# Fitting a nanobody to a dihydroneopterin aldolase/epimerase domain

The surface this nanobody covers is mostly helical: a stretch near the target's N-terminus, a later helix rich in charged and polar side chains, and part of a neighboring strand. The target is a dihydroneopterin aldolase/epimerase domain-containing protein from an Alphaproteobacteria bacterium.

Target sequence: MSESSPNSVERRNLISAHANTSMAVDFVTTFSGQISHSNGPEIATIKIDVRYVPDKLVMDMTPLPDYLMRLNDLAHYPLEKLAGVILEDLSNELVPRWLHVTAAIGDSANPICHSVSFEDRQPNWDNPTLLARLTSI

Starting nanobody: QVQLQESGGGLVQAGGSLRLSCAASGSIAARYAITWYRQAPGKQREWVATMYSLGFTEYASSVEGRFTLSRDNAKNTVYLQMNSLKPEDTAVYYCNLAQAGVDYWGQGTQVTVSS

Folding the sequences together gives this model.
């Protein structure tokens, strides 16, 4: 198939999923991870936080570290592009009812923290009671 | 089911241009990416470029600066503008759409670049 390039299809092939056995209920699945951002002599951690409401598929967690490792190839992207790529990868592979991705850079030596959040949902899905509670979680 | 139709291939002299189209139809999720691949005779299929639904693009190093993606959302069509074509670009070009762990492929369109 593809050669050893870290392209979008190879990256998305590292996302696997199993059938959602609780499709009648909206529930939130959350995971977080980190990748390294190198800018000259300084190394900073990009923290990635994901929350989603599954539709037909629930993500398998076992391959997640491999996906994060391939995201290191994208660590030079502007944070906005990196977060958008992650959103697209997860949207394409999981097709969730609702998805929220945050990417953030911040360290204790820097007075500036930078974060980007994207949200997406299926057009006909709404759950305002659930979404209202996510701010307290 | 998703169906993909590539078009726009042909024979062109080195240094010339072609514009490929990938039209998607069927049961398409609200958010998807279109990826172009190519396969030369006797070689493995290689990644060329990806157009994301948010408008971000990625290109293989061998084509960056020469190939440009664009999209017409009204037609669910992604275009690959190929400029400064080289004989090495000769291949069958395929588009791919992936959703819910399933890859959909078109039948391909032949691009031939003569020296």
């Amino acid at each position: 198939m593809s050669e050893s390039s870290p392209n979008s299809v190879e990256r998305r092939n590292l996302i696997s999923a199993h059938a959602n056995t609780s499709m009648a209920v909206d529930f939130v699945t959350t995971f977080s991870g980190q990748i390294s951002h190198s800018n000259g002599p300084e190394i900073a951690t990009i923290k990635i936080d994901v929350r989603y409401v599954p539709d037909k598929l629930v993500m398998d967690m076992t391959p997640l570290p491999d996906y994060l490792m391939r995201l290191n190839d994208l660590a030079h992207y502007p944070l906005e592009k990196l977060a958008g790529v992650i959103l697209e990868d997860l949207s394409n592979e999981l097709v969730p009812r609702w998805l929220h991705v945050t990417a953030a850079i911040g360290d204790s030596a820097n007075p500036i923290c930078h974060s980007v959040s994207f949200e997406d949902r299926q057009p006909n899905w709404d759950n305002p009671t659930l979404l209202a509670r996510l701010t307290s979680i | 089911q998703v169906q993909l139709q590539e078009s726009g291939g042909g024979l062109v002299q080195a240094g010339g241009s072609l514009r490929l189209s990938c039209a998607a139809s069927g049961s398409i999720a609200a958010r998807y990416a279109i990826t172009w691949y190519r396969q030369a005779p006797g070689k493995q299929r290689e990644w060329v470029a990806t157009m994301y639904s948010l408008g971000f693009t990625e290109y293989a190093s061998s084509v960056e600066g020469r190939f440009t993606l664009s999209r017409d959302n009204a037609k669910n069509t992604v275009y690959l503008q190929m400029n400064s074509l080289k004989p090495e670009d000769t291949a069958v070009y395929y588009c791919n759409l992936a959703q819910a762990g399933v890859d959909y492929w078109g039948q391909g369109t032949q691009v031939t670049v003569s020296s």

All structures here are computed, so every effect on binding is a prediction, not a measurement. Residues are numbered sequentially along each chain, without an antibody scheme. Each mutant is built on and compared with the template, the best design so far.

## 1. Tyr52Phe and Ala98Arg

What happens when Tyr52, touching target Ser8, Arg11 and Glu88, becomes phenylalanine, and Ala98, grazing target Arg12, Asn92 and Glu93, becomes arginine?

The pair is predicted to improve binding and becomes the template. Phe52 in CDR2 rests on target Val85 and Glu88, while Arg98 in CDR3 hydrogen-bonds to target Asn13 and forms a salt bridge with Glu93. Either substitution could explain the gain.

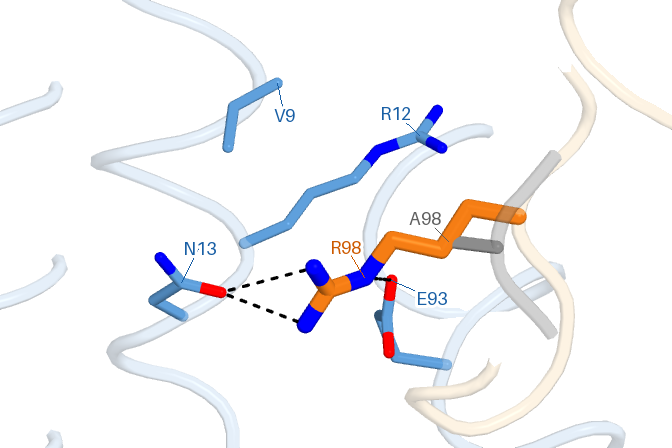
Ala98Arg, with the old side chain gray, the new one orange, and target Val9, Arg12, Asn13 and Glu93 blue. Here and below, any dashes link polar atoms that lie close in one sampled model; only those that persist from model to model count as bonds in the text.

## 2. Tyr32Glu

Tyr32 in CDR1 lies against target Asn92. How does glutamate fare there?

It scores far below the template, with no reliable binding pose. Losing the ring and adding negative charge near target Glu88 may both hurt.

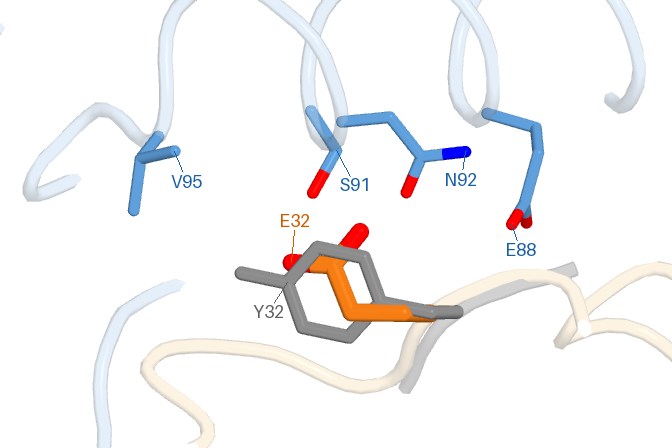
Tyr32Glu beside target Glu88 and Asn92.

## 3. Leu54Asn and Ala100Tyr

Leu54 in CDR2 touches target Gly84 and Phe118, and Ala100 in CDR3 hydrogen-bonds to target Asn92, backbone to backbone. What if they become asparagine and tyrosine?

The predicted loss is large, and the nanobody's placement becomes uncertain. Polarity at 54 or bulk at 100 could be responsible.

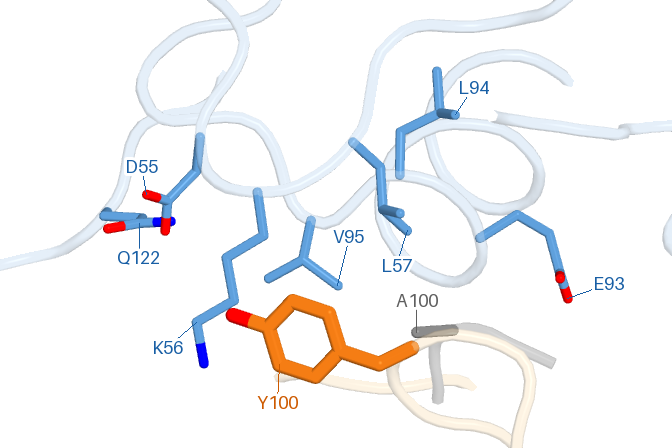
Ala100Tyr near target Leu57, Glu93 and Val95.

## 4. Leu54Gln

Can glutamine take over from Leu54 against target Gly84 and Phe118?

The mutant ranks lower. Gln54 only brushes these residues, suggesting that an amide suits this nonpolar patch poorly.

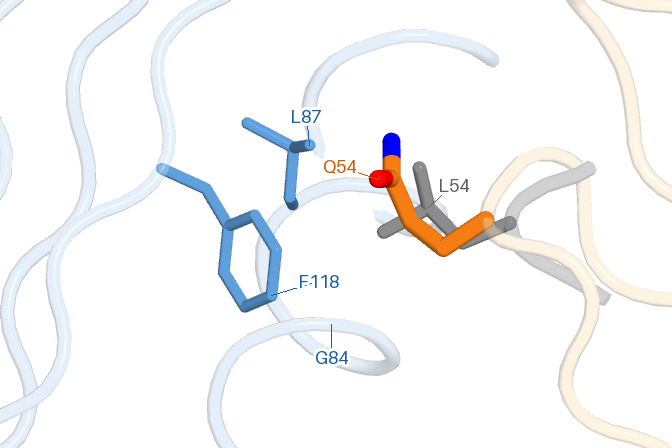
Leu54Gln with target Gly84, Leu87 and Phe118.

## 5. Tyr32Phe and Arg98Phe

What if phenylalanine replaces both Tyr32, on target Asn92, and Arg98, bonded to target Asn13 and Glu93?

This ranks far worse. Phe32 keeps no stable contact, and Phe98 lies on target Val9, Arg12 and Glu93 without a salt bridge. CDR1 also loses its backbone hydrogen bonds to target Asn92. The missing polar contacts probably matter, though neither substitution is isolated.

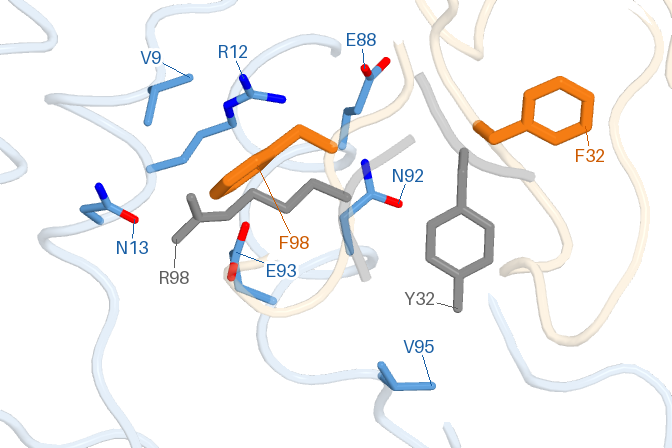
Arg98Phe and Tyr32Phe amid target Arg12, Asn13, Asn92 and Glu93.

## 6. Ser53Arg and Arg98Glu

Ser53 in CDR2 hydrogen-bonds to target Glu88, and Arg98 pairs with target Glu93. What do arginine at 53 and glutamate at 98 do?

Together they are predicted to impair binding. Arg53 gains a salt bridge to target Asp120 and Glu98 one to target Arg12, but repulsion between Glu98 and target Glu93 may offset them.

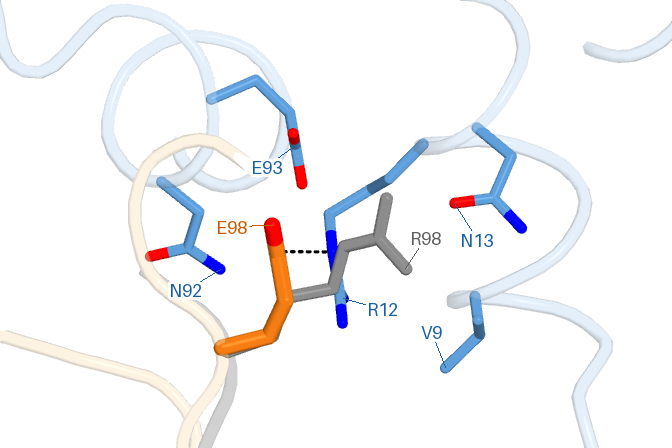
Arg98Glu near target Arg12 and Glu93.

## 7. Leu54Phe and Glu58Asn

How does CDR2 take phenylalanine for Leu54, on target Gly84 and Phe118, plus asparagine for Glu58, hydrogen-bonded to target Tyr77?

The mutant scores below the template. Phe54 meets target Gly84 and Leu87, and Asn58 bonds to target Tyr77 and Lys81. Losing target Phe118, along with CDR1's hold on Asn92, may outweigh these contacts.

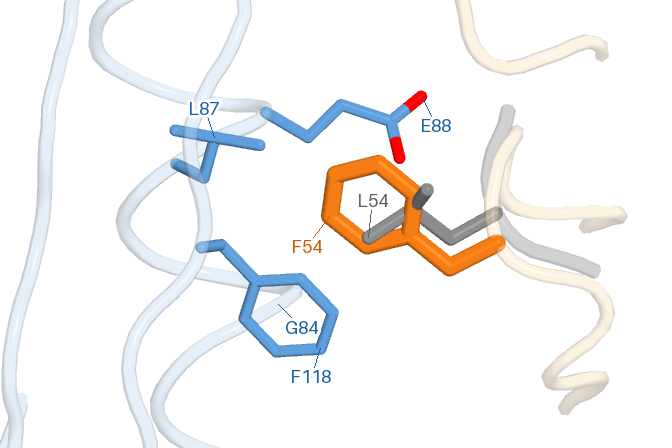
Leu54Phe beside target Gly84, Leu87 and Phe118.

## 8. Tyr32Trp and Phe56Arg

Tyr32 touches target Asn92, while Phe56 in CDR2 covers target Lys81 and Gly84. What follows from tryptophan and arginine, respectively?

A predicted loss follows. The nanobody shifts, Trp32 scarcely reaches target Asn92, and Arg56 pairs with target Glu88 while nearing the like-charged Arg11. That rearrangement may be what costs binder Ala33 its hold on target Glu88.

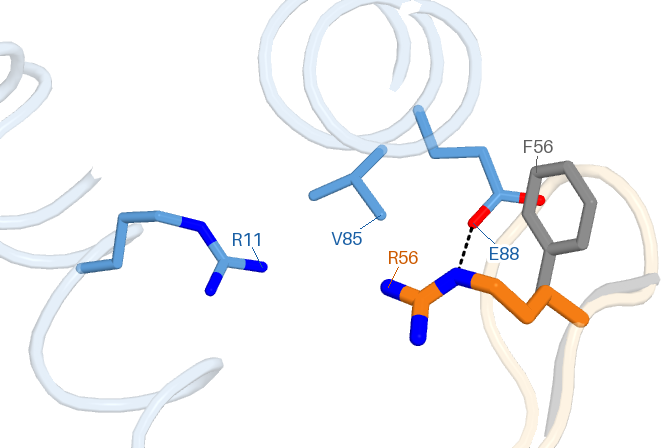
Phe56Arg with target Arg11, Val85 and Glu88, the old binder superimposed on the new pose.

## 9. Arg31Asn and Ser53Asn

Arg31 in CDR1 forms a salt bridge with target Asp120 and bonds to Asn92 and Arg121, while Ser53 bonds to target Glu88. Can asparagine replace both?

The pair ranks lower. Asn31 hydrogen-bonds to target Ser91 and Asp120, and Asn53 keeps only the backbone bond to target Glu88. The lost charge pair and hydroxyl are both plausible causes.

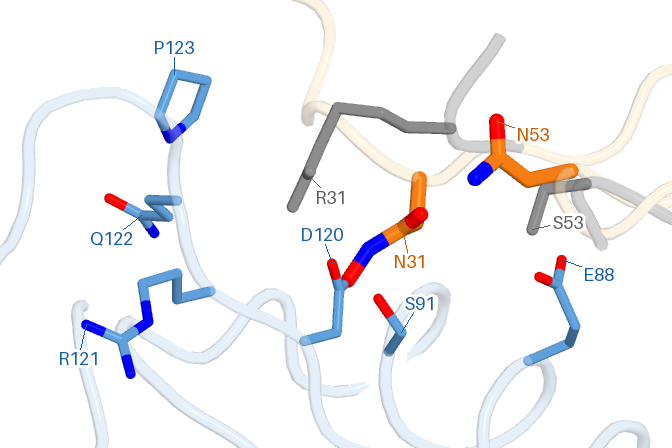
Arg31Asn and Ser53Asn near target Glu88, Ser91 and Asp120.

## 10. Arg31Asn and Ala100Ile

What if Arg31, the partner of target Asp120, becomes asparagine while Ala100, backbone-bonded to target Asn92, becomes isoleucine?

The result ranks far worse and has no dependable pose. A branched side chain might crowd the backbone pairing, on top of losing arginine's charge.

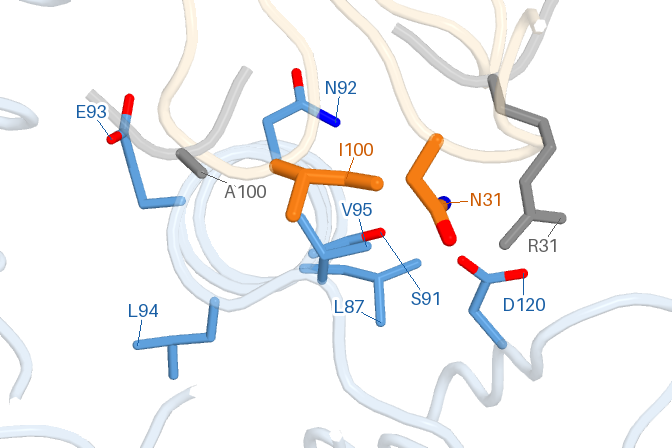
Arg31Asn and Ala100Ile laid onto the earlier pose, with target Asn92, Val95 and Asp120.

## 11. Tyr32Gln and Ala100Ile

Tyr32 and Ala100 both contact target Asn92. How do glutamine and isoleucine compare?

They score far below the template, leaving the complex too uncertain to read. Every enlargement of Ala100 so far accompanies a large loss, but always alongside another substitution.

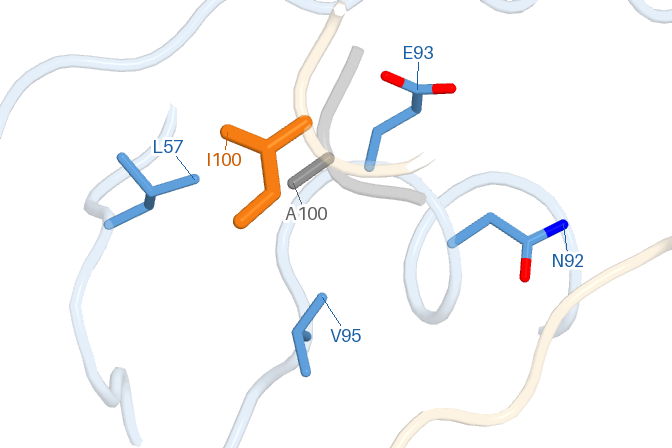
Ala100Ile beside target Leu57, Asn92, Glu93 and Val95.

## 12. Arg98His

Can histidine stand in for Arg98 at target Asn13 and Glu93?

The substitution is predicted to impair binding. His98 hydrogen-bonds to target Glu93, but the salt bridge and Asn13 bond disappear, as do CDR1's contacts with target Asn92. Arginine's reach and steady positive charge appear to matter.

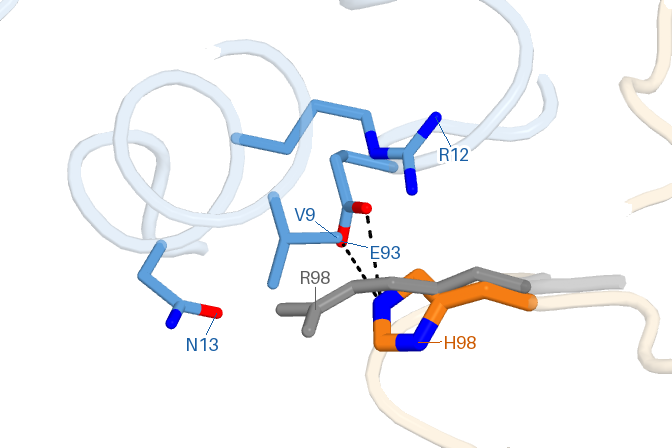
Arg98His with target Asn13 and Glu93.

## 13. Ala33Ser and Gln99Leu

Ala33 in CDR1 bonds through its backbone to target Glu88 and Asn92, and Gln99 in CDR3 skims target Asn92 and Val95. What do serine and leucine bring?

They bring a predicted gain, and both enter the template. Ser33 keeps the backbone bonds and adds a side-chain hydrogen bond to target Glu88, while Leu99 settles against target Asn92. Either addition may help.

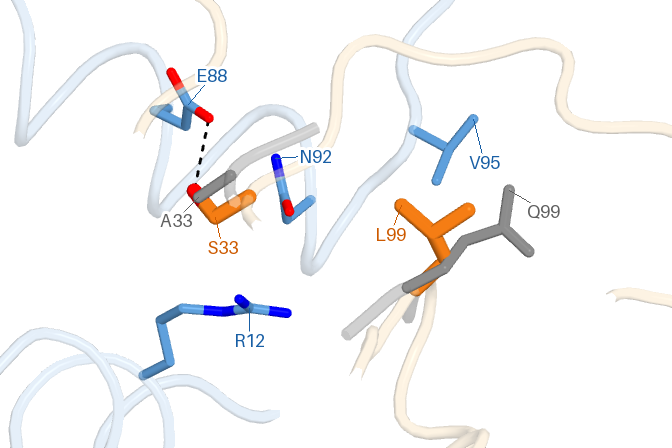
Ala33Ser and Gln99Leu near target Glu88, Asn92 and Val95.

## 14. Phe52Thr

What happens when Phe52, resting on target Val85 and Glu88, becomes threonine?

The mutant ranks worse, despite new hydrogen bonds elsewhere. Thr52 touches target Glu88 but misses Val85, so the ring probably supplies useful nonpolar coverage.

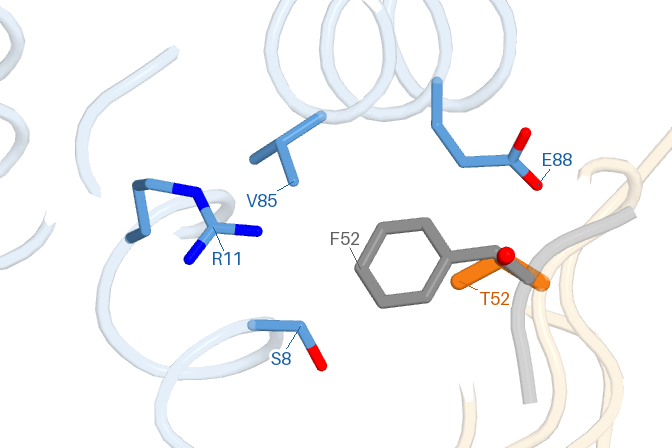
Phe52Thr beside target Val85 and Glu88.

## 15. Ala30Phe

Ala30 in CDR1 has only glancing contact with target Val95. What does phenylalanine do there?

It scores below the template. Phe30 spreads over target Ser91, Val95, Pro96, Arg121 and Gln122, so the contacts do not explain the loss.

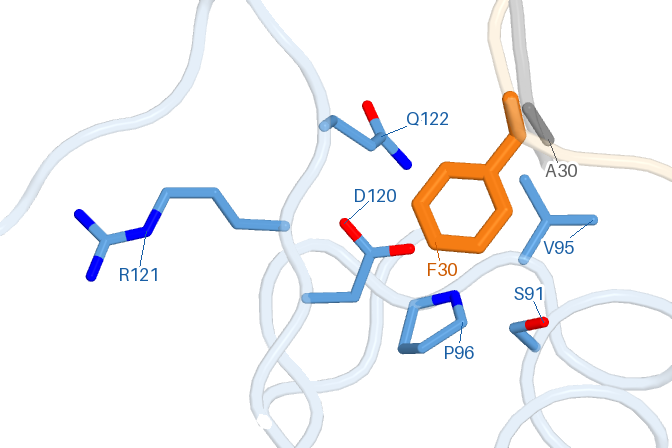
Ala30Phe among target Ser91, Val95, Pro96, Arg121 and Gln122.

## 16. Leu99His

How does histidine fare in place of Leu99, which leans on target Asn92?

It ranks lower. His99 touches target Val95 instead, and binder Ser33 trades its backbone bond to target Asn92 for a side-chain one. Leucine may support this region's geometry better.

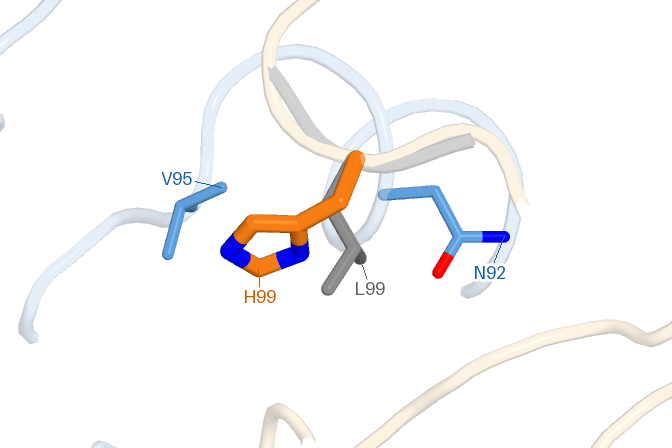
Leu99His with target Asn92 and Val95.

## 17. Leu54Met

What if methionine replaces Leu54 against target Gly84 and Phe118?

This mutant scores above the template and replaces it. Met54 has the same partners, while binder Glu58 gains contacts with target Asn7 and Ser8. The local contacts leave the gain unexplained, though a flexible nonpolar chain may fit more comfortably.

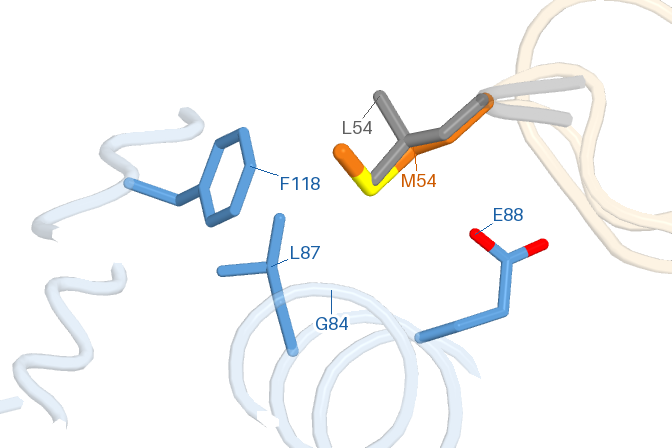
Leu54Met beside target Gly84, Leu87 and Phe118.

## What does this target want from a binder?

Mutant 17 is the best design and ranks far better than the start. It carries Ala33Ser, Tyr52Phe, Leu54Met, Ala98Arg and Gln99Leu, and its interface is predicted with confidence.

Final nanobody: QVQLQESGGGLVQAGGSLRLSCAASGSIAARYSITWYRQAPGKQREWVATMFSMGFTEYASSVEGRFTLSRDNAKNTVYLQMNSLKPEDTAVYYCNLRLAGVDYWGQGTQVTVSS

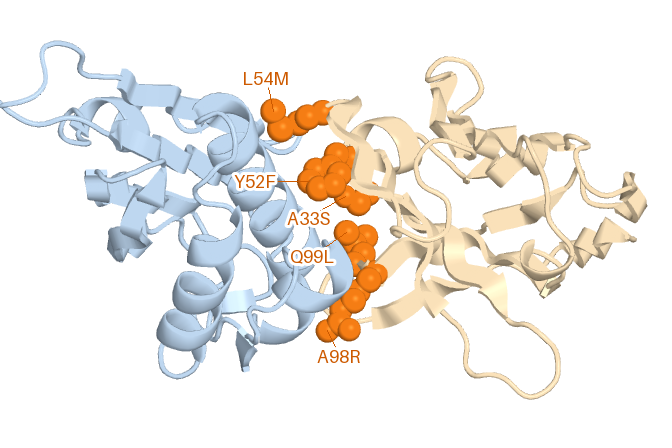
The final complex, with the target pale blue, the binder pale orange and the substituted side chains as orange spheres.

The predictions favor hydrogen bonds centered on target Glu88 and Asn92. Binder serines at 33 and 53 hold Glu88, while the backbones of 33 and 100 hold Asn92, with Tyr32 and Leu99 packed against it. Binder arginines at 31 and 98 pair with target Asp120 and Glu93, and binder Glu58 pairs with target Arg11. In CDR2, the models favor nonpolar packing: phenylalanine at 52 over target Val85, methionine at 54 over target Gly84 and Phe118, and the retained Phe56 over target Lys81.

Single substitutions argue against phenylalanine at 30, glutamate at 32, threonine at 52, glutamine at 54 and histidine at 98 or 99. Paired substitutions suggest, less firmly, keeping position 100 small and avoiding new contacts that come at the expense of the bonds to target Glu88 and Asn92.